Changing a minibinder against an Angiostrongylus MSP domain, one residue at a time

The target was an MSP domain-containing protein from Angiostrongylus, possibly a single domain of it: MKVEPGIVNFSTAGGKLNVVLRNEVGARVAFKVKCSNNHEYGILPIYGFIKVSETASLEITRLPGKPKEDKMVILWEEAKASSTEAKDAFTNPTNVQSITVPLIQSSS

The starting design was an 80-residue helical minibinder: GLFIIVVILLLIAIKKVKDEKLRKLLEDVLYRLVEEFEKKVEEQGKEPTDKEIIEFFGTAIEYLIAFAKSYIQKDKDFNQ

Predicted complex (target, then binder):
Amino acid sequence: MKVEPGIVNFSTAGGKLNVVLRNEVGARVAFKVKCSNNHEYGILPIYGFIKVSETASLEITRLPGKPKEDKMVILWEEAKASSTEAKDAFTNPTNVQSITVPLIQSSS
Amino acid sequence: GLFIIVVILLLIAIKKVKDEKLRKLLEDVLYRLVEEFEKKVEEQGKEPTDKEIIEFFGTAIEYLIAFAKSYIQKDKDFNQ
Repeated sequence: MKVEPGIVNFSTAGGKLNVVLRNEVGARVAFKVKCSNNHEYGILPIYGFIKVSETASLEITRLPGKPKEDKMVILWEEAKASSTEAKDAFTNPTNVQSITVPLIQSSS
Repeated sequence: GLFIIVVILLLIAIKKVKDEKLRKLLEDVLYRLVEEFEKKVEEQGKEPTDKEIIEFFGTAIEYLIAFAKSYIQKDKDFNQ
């Protein structure tokens, strides 16, 4: 499971940027996205599936504002073949992995 | 002017949201976008064009939808 870019850099004017999740695991995965600051960032989608060798795109929207360091945490787990709701993989997790993506601002 | 009409229309739509936490979040999003737009207008030293105001309206709608959808997805996890 790879995340590109590994750090998301916004201007003080805010904006919309994309992060790509790449499934290199060899099985279908389910993912969940958490954020340290839900008042500054809107992230879509919060849940999803990624088929083998495919990608998903997260759209991250940041409000204009002062520089502040935050993070996004992407939880993922191999999905059962019968699973139809990605959120169900995170109700009683048994083998969840995580990737932390810093959300930063450049002053210039 | 057109800018005030746009802001009022967005506020009316937001005020119809029944979830108090979501309503306050969306109000905060709008107020911060208005503040940023007003700073740009002050820096350019002249009245915004109708094109600039319409672009603000489009941006505001996109941000409001993004934050609302993000909030609703999280809220569903606790009510099921």

The site on the target lay across strands and their adjoining loops, mainly from Asn38 to Ile46 and from Thr61 to Pro64, along with Lys16. The binder's second helix rested on the target's Leu63 and Pro64, while its third ran from Lys16 past Gly42 to Ile46. All structures and effects on binding described here were computed, not measured. Each trial made one change to the parent sequence, meaning the best design up to that point.

In the first trial, F57R was expected to leave binding as it was. Position 57, on the binder's third helix, made no lasting contact with the target as either phenylalanine or arginine, so the new charge had no evident partner. The parent sequence stayed the same.

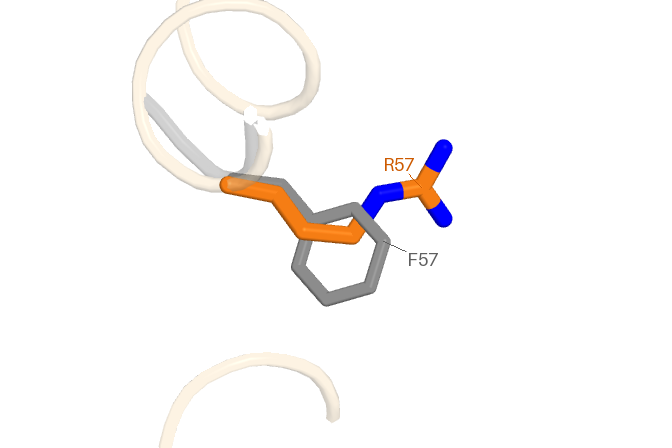
F57R, with no target residue close enough to draw; close-ups show the old side chain in gray, the new one in orange and any target residues in blue. Here and below, any dashes link polar atoms that lie close in one sampled model; the text follows the consensus of the predictions, so the two can differ.

The K74T variant was predicted to bind on par with the parent sequence. Lys74, late in the third helix, had hydrogen-bonded to the target's Asn38 and packed against both it and Ile46. The shorter threonine only grazed Ile46, which suggested that lysine's contacts brought little net benefit. Lys74 stayed.

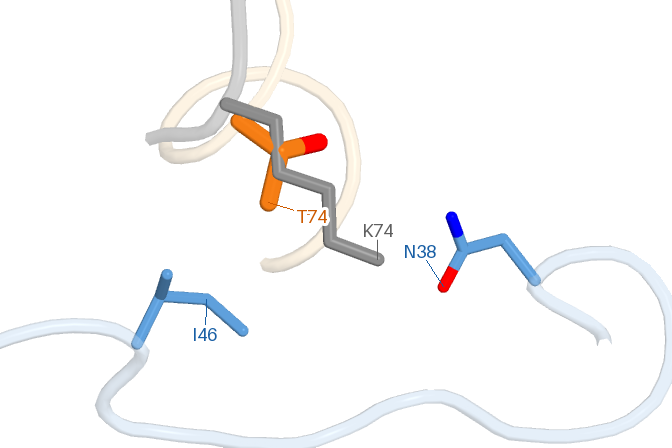
K74T with the target's Asn38 and Ile46.

With R32A, the model gave tighter binding. Arg32, on the second helix, had formed a salt bridge with the target's Glu40, packed on Leu63 and hydrogen-bonded to the backbone of Pro64. Alanine kept just a light touch on Leu63 and Pro64, so the contacts alone did not explain the gain. Perhaps holding a long, charged side chain against that loop cost more than its bonds returned. R32A was carried forward.

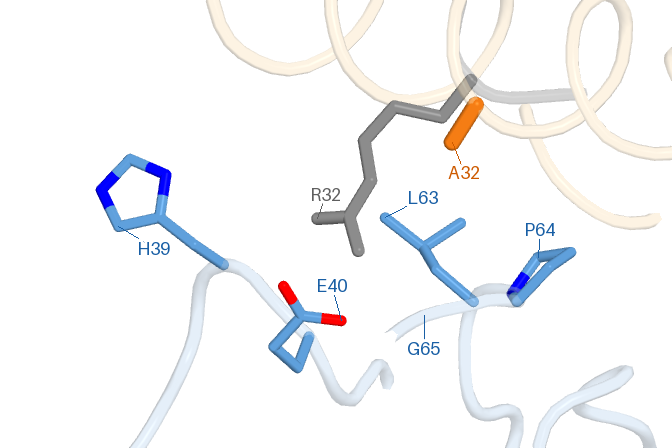
R32A with the target's His39, Glu40, Leu63, Pro64 and Gly65.

S70K was predicted to be very unfavorable for binding. Ser70, on the third helix, had sat against the target's Gly42 and Ile43 and hydrogen-bonded to the Ile43 backbone. With lysine, the model could not place the binder reliably. A serine so close to the target's main chain probably left no room for a long, charged replacement, and the change was dropped.

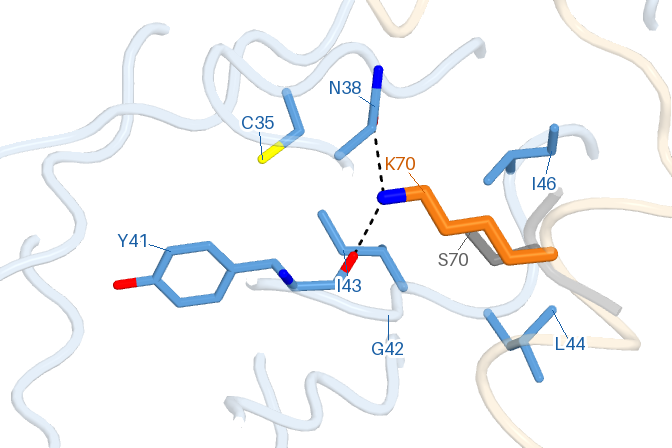
S70K with the target's Asn38, Gly42, Ile43 and neighboring residues.

The computed effect of A66I on binding was positive. Ala66, one helical turn before Ser70, had only brushed the target's Leu44 and Thr61, whereas isoleucine packed on Gly42 and Thr61. Glycine has no side chain and can leave a hollow in a surface, which the larger hydrophobic residue plausibly filled. The binder's Tyr63 lost its hydrogen bond to the backbone of the target's Gly15, but A66I still joined the parent sequence.

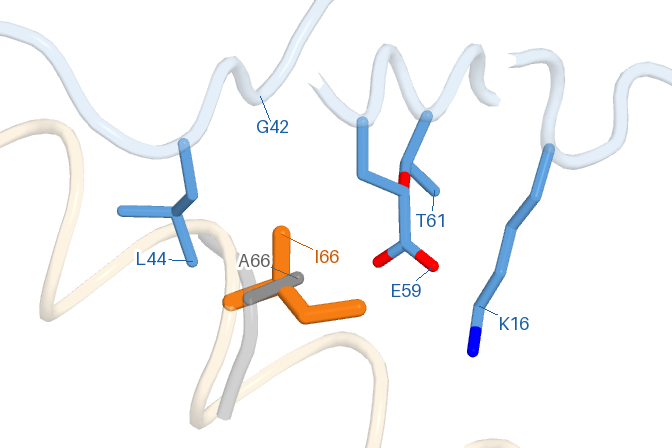
A66I with the target's Lys16, Gly42, Leu44, Glu59 and Thr61.

Relative to that parent sequence, I66K greatly weakened the predicted association. The binder took up a different pose, with Lys66 lying on the target's Leu63 instead of Gly42 and Thr61. A flexible, charged side chain apparently could not settle into the space isoleucine had occupied. Ile66 was retained.

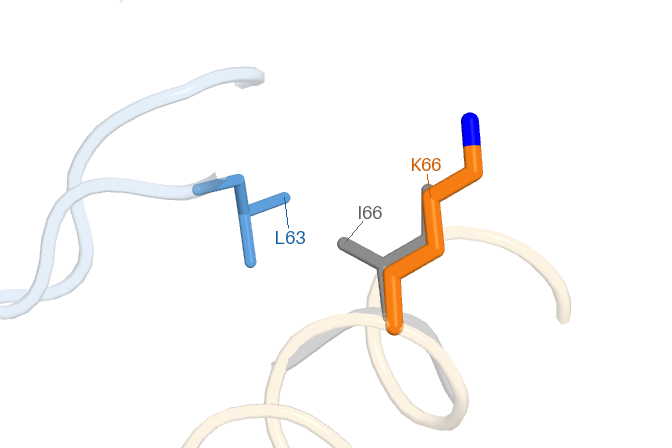
I66K with the target's Leu63, the old binder laid onto the new pose.

Q73E was expected to leave binding about the same. Gln73, on the third helix, packed on the target's Ile46 and hydrogen-bonded to its backbone, and the similarly shaped glutamate did both too. Elsewhere, the binder's Asp28 gained a hydrogen bond to the target's His39, with no overall benefit. The change was not adopted.

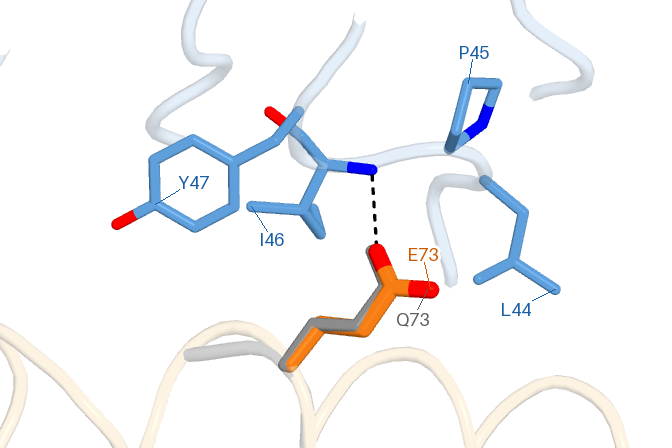
Q73E with the target's Leu44, Pro45, Ile46 and Tyr47.

The I66L variant was predicted to bind much more weakly than the parent sequence. Leucine packed on the target's Gly42 and Thr61 just as isoleucine had, and the bond from the binder's Asp28 to His39 appeared again, so the contacts offered no explanation. Shape may have mattered, since the two residues are isomers, but isoleucine branches closer to the backbone. The parent sequence kept Ile66.

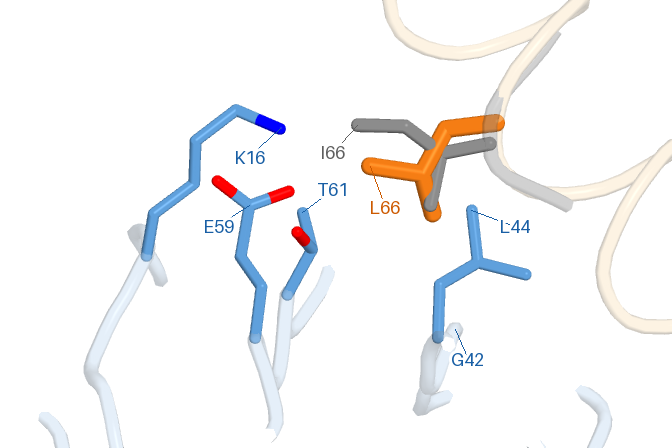
I66L with the target's Lys16, Gly42, Leu44, Glu59 and Thr61.

Introducing I66Y gave far looser binding in the model. Tyrosine kept isoleucine's contacts with the target's Gly42 and Thr61, reached Leu44 and Glu59, and hydrogen-bonded to the Glu59 backbone. The binder's Asp28 also bonded to His39. Touching more of the target evidently did not mean fitting it better, and the ring may have been too bulky to let the helix sit well. The change was discarded.

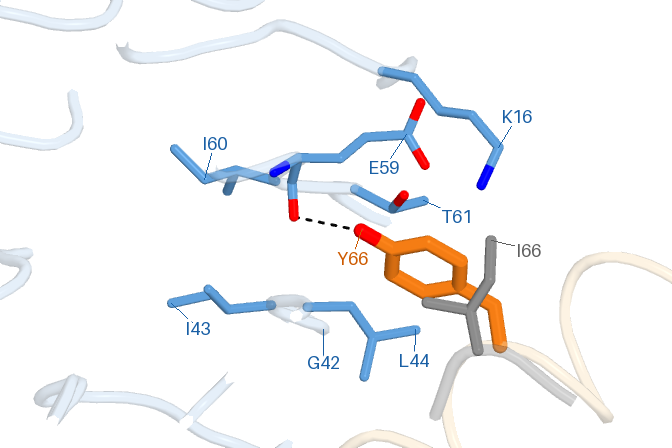
I66Y with the target's Gly42, Leu44, Glu59, Thr61 and neighboring residues.

Y63N was computed to be highly unfavorable for binding. The binder's Tyr63, on the third helix, had packed on the target's Thr61 and Leu63, and with asparagine no dependable pose emerged. A small amide probably could not cover the nonpolar surface that the aromatic ring had. Tyr63 remained.

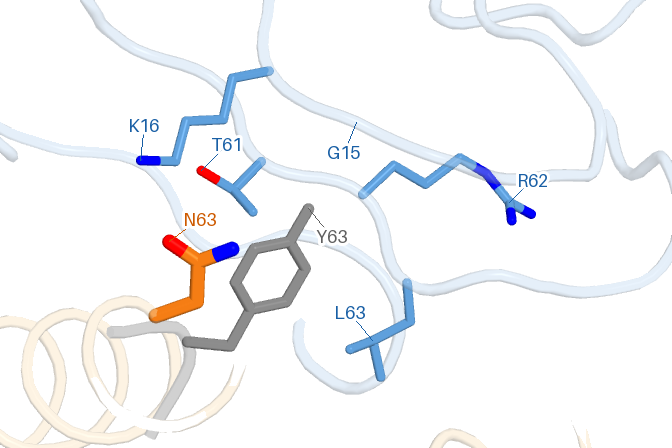
Y63N laid onto the earlier design's pose, with the target's Gly15, Lys16, Thr61, Arg62 and Leu63.

The predicted effect of Y63Q was strongly negative. Glutamine reaches one carbon farther than asparagine, but the binder's placement was again uncertain once the ring on the target's Thr61 and Leu63 was gone. Together, the two variants suggested a need for a broad packing surface that neither amide supplied. The parent sequence was unchanged.

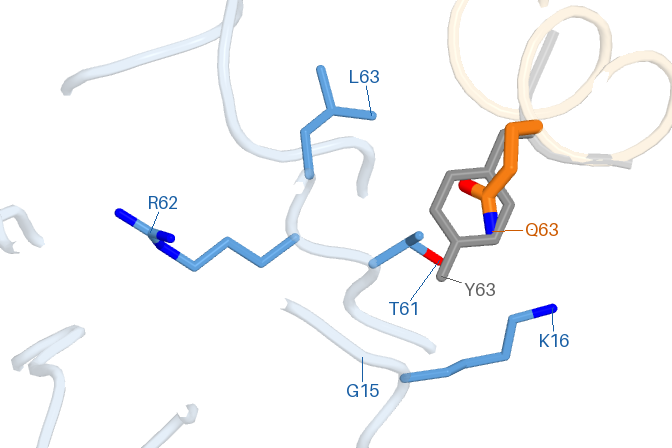
Y63Q with the target's Gly15, Lys16, Thr61, Arg62 and Leu63.

Compared with the parent sequence, K74Q strengthened the modelled association. Glutamine kept the hydrogen bond to the target's Asn38 and the packing on Ile46, though it no longer packed on Asn38. Threonine had removed lysine's charge but also lost the bond, and had only broken even. The advantage may therefore have come from being neutral while still reaching Asn38. K74Q was carried forward.

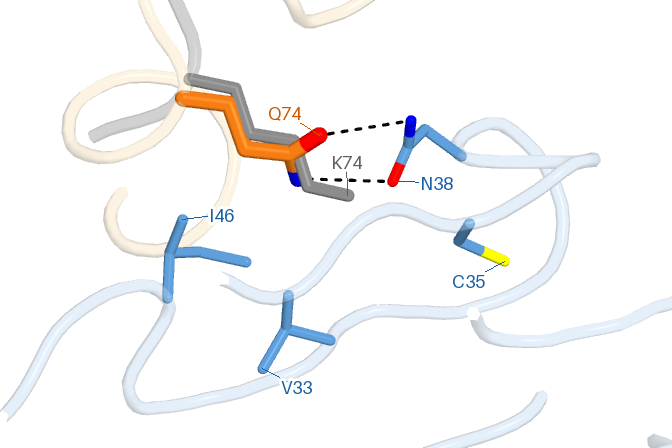
K74Q with the target's Val33, Cys35, Asn38 and Ile46.

I66E was expected to weaken binding sharply. In the updated parent sequence, Ile66 packed on the target's Gly42 and Leu44. Glutamate kept the Leu44 contact, formed a salt bridge with Lys16 and hydrogen-bonded to Thr61, but it left Gly42 and came close to the like-charged Glu59. Repulsion may have contributed, though the results with lysine, leucine and tyrosine pointed to a broader need for isoleucine's shape. Ile66 stayed.

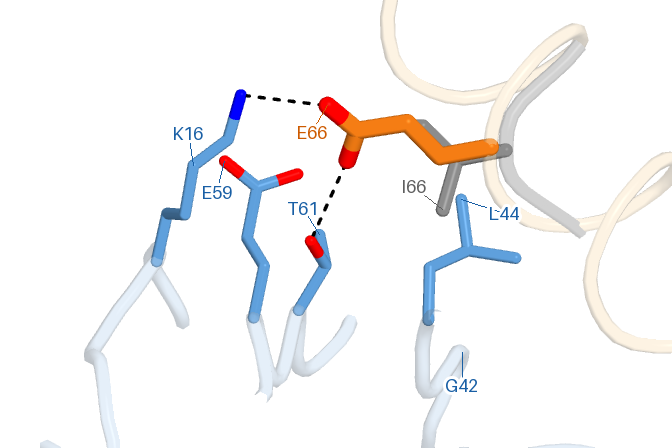
I66E with the target's Lys16, Gly42, Leu44, Glu59 and Thr61.

The Q73E variant, now made alongside Gln74, was predicted to bind more weakly than the parent sequence. Glutamate again preserved glutamine's packing on the target's Ile46 and its backbone hydrogen bond, so the contacts did not account for the loss. Possibly the neighboring Lys74 had offset the negative charge in the earlier trial. Gln73 was kept.

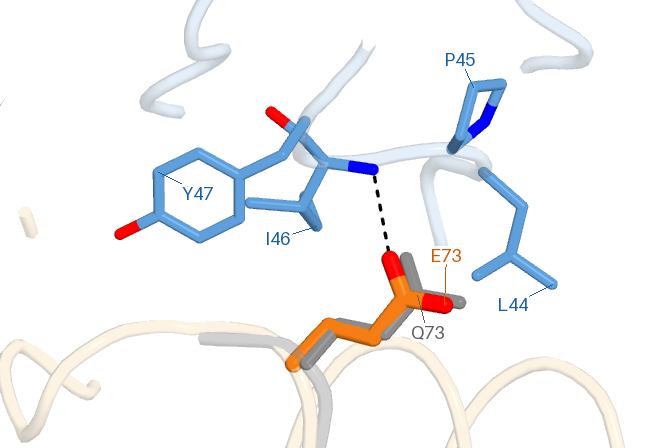
Q73E with the target's Leu44, Pro45, Ile46 and Tyr47.

With I54L, predicted binding held steady. Neither isoleucine nor leucine at this position, early in the third helix, engaged the target consistently. The same swap that had been so costly at position 66 made little difference away from the interface, and it was not taken up.

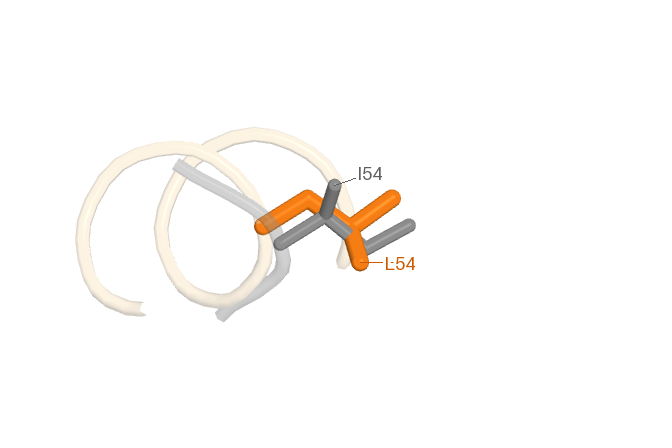
I54L, with no target residue near enough to show.

I4A was computed to be neutral for binding. Ile4 sat on the binder's first helix without any persistent target contact, and alanine had none either, so trimming it removed nothing from the interface. The parent sequence kept Ile4.

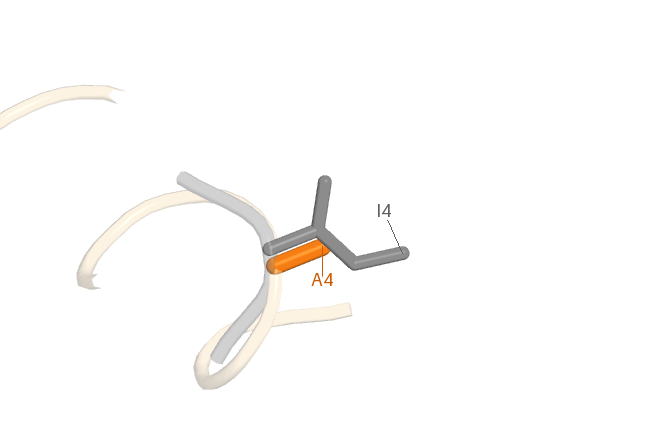
I4A, with no target residue within drawing distance.

The predicted effect of I8A was neutral as well. Position 8, a turn farther along the first helix, made no regular contact with the target before or after. The result said little about whether the isoleucine helped the binder's own stability. Ile8 was left in place.

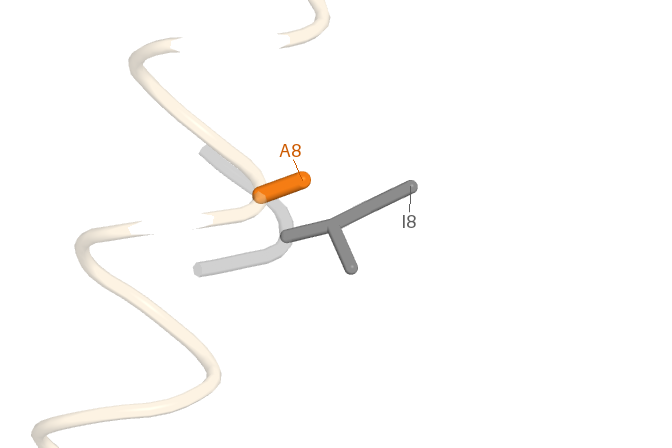
I8A, with no target residue close enough to include.

Relative to the parent sequence, F67Q severely weakened the predicted association. Phe67, in the middle of the third helix's binding face, had spread across the target's Glu40, Tyr41, Gly42 and Leu63. With glutamine, the model found no convincing arrangement of the complex. The flat, hydrophobic ring likely served as an anchor that a flexible polar side chain could not replace, and Phe67 was retained.

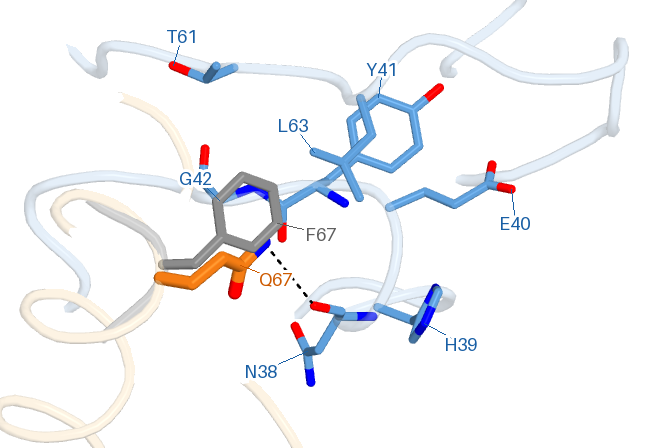
F67Q with the target's Glu40, Tyr41, Gly42, Leu63 and neighboring residues.

E62P was expected to weaken binding greatly. The binder's Glu62 had formed a salt bridge with the target's Lys16, while proline made no lasting contact. The distant salt bridge between the binder's Asp77 and the target's Lys32 also disappeared. Proline tends to bend helices, so the damage could have come from distorting the third helix as much as from losing the charge. The change was rejected.

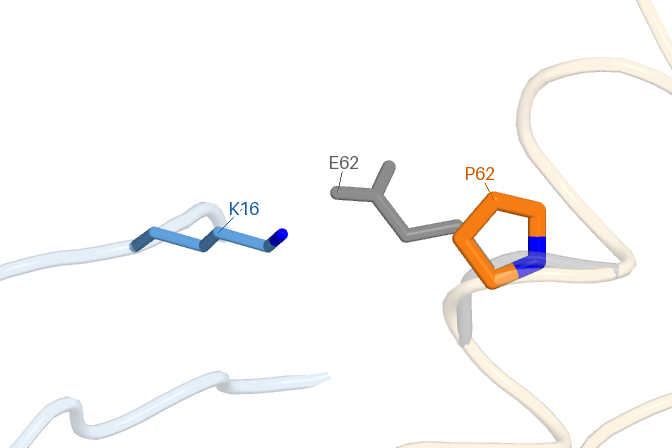
E62P with the target's Lys16.

The best design overall carried R32A/A66I/K74Q. It was predicted to bind far better than the starting design, with a confidently modelled interface.

Its sequence was: GLFIIVVILLLIAIKKVKDEKLRKLLEDVLYALVEEFEKKVEEQGKEPTDKEIIEFFGTAIEYLIIFAKSYIQQDKDFNQ

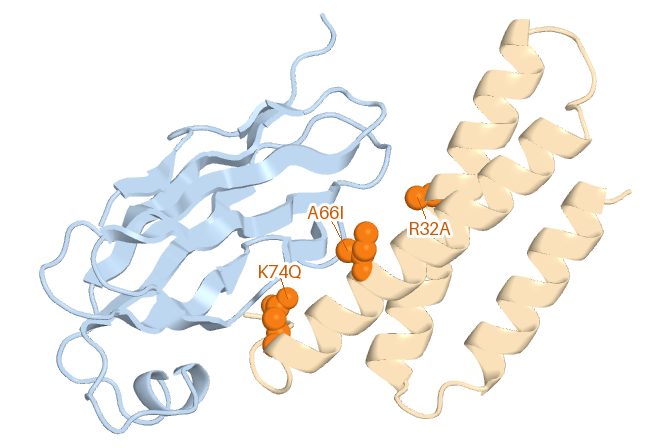
The final complex, with the target in pale blue, the binder in pale orange and the side chains of R32A/A66I/K74Q as orange spheres.

For this target, the predictions favored a binder whose third helix carried the interface through closely fitted side chains. That meant aromatic rings at binder positions 63 and 67, covering the target's Thr61, Leu63 and the stretch from Glu40 to Gly42. It also meant isoleucine at 66, over Gly42 and Leu44, and a small serine at 70, bonded to the Ile43 backbone. Neutral glutamines were favored at 73 and 74, beside the target's Ile46 and Asn38.

At the edges, the binder's Glu62 and Asp77 paired with the target's Lys16 and Lys32, although neither salt bridge was tested in isolation. On the second helix, alanine was preferred to arginine at 32, with Val29 and Leu33 lying on the target's Leu63 and Pro64. The changes at binder positions 4, 8, 54 and 57 made little difference to predicted binding.

The predictions argued against amides in place of the two rings, lysine at 70, proline at 62 and glutamate at 73 beside Gln74. At 66 they disfavored charged or aromatic residues and even leucine. Throughout, extra hydrogen bonds and salt bridges were a poor guide to predicted binding, and a good fit appeared to count for more.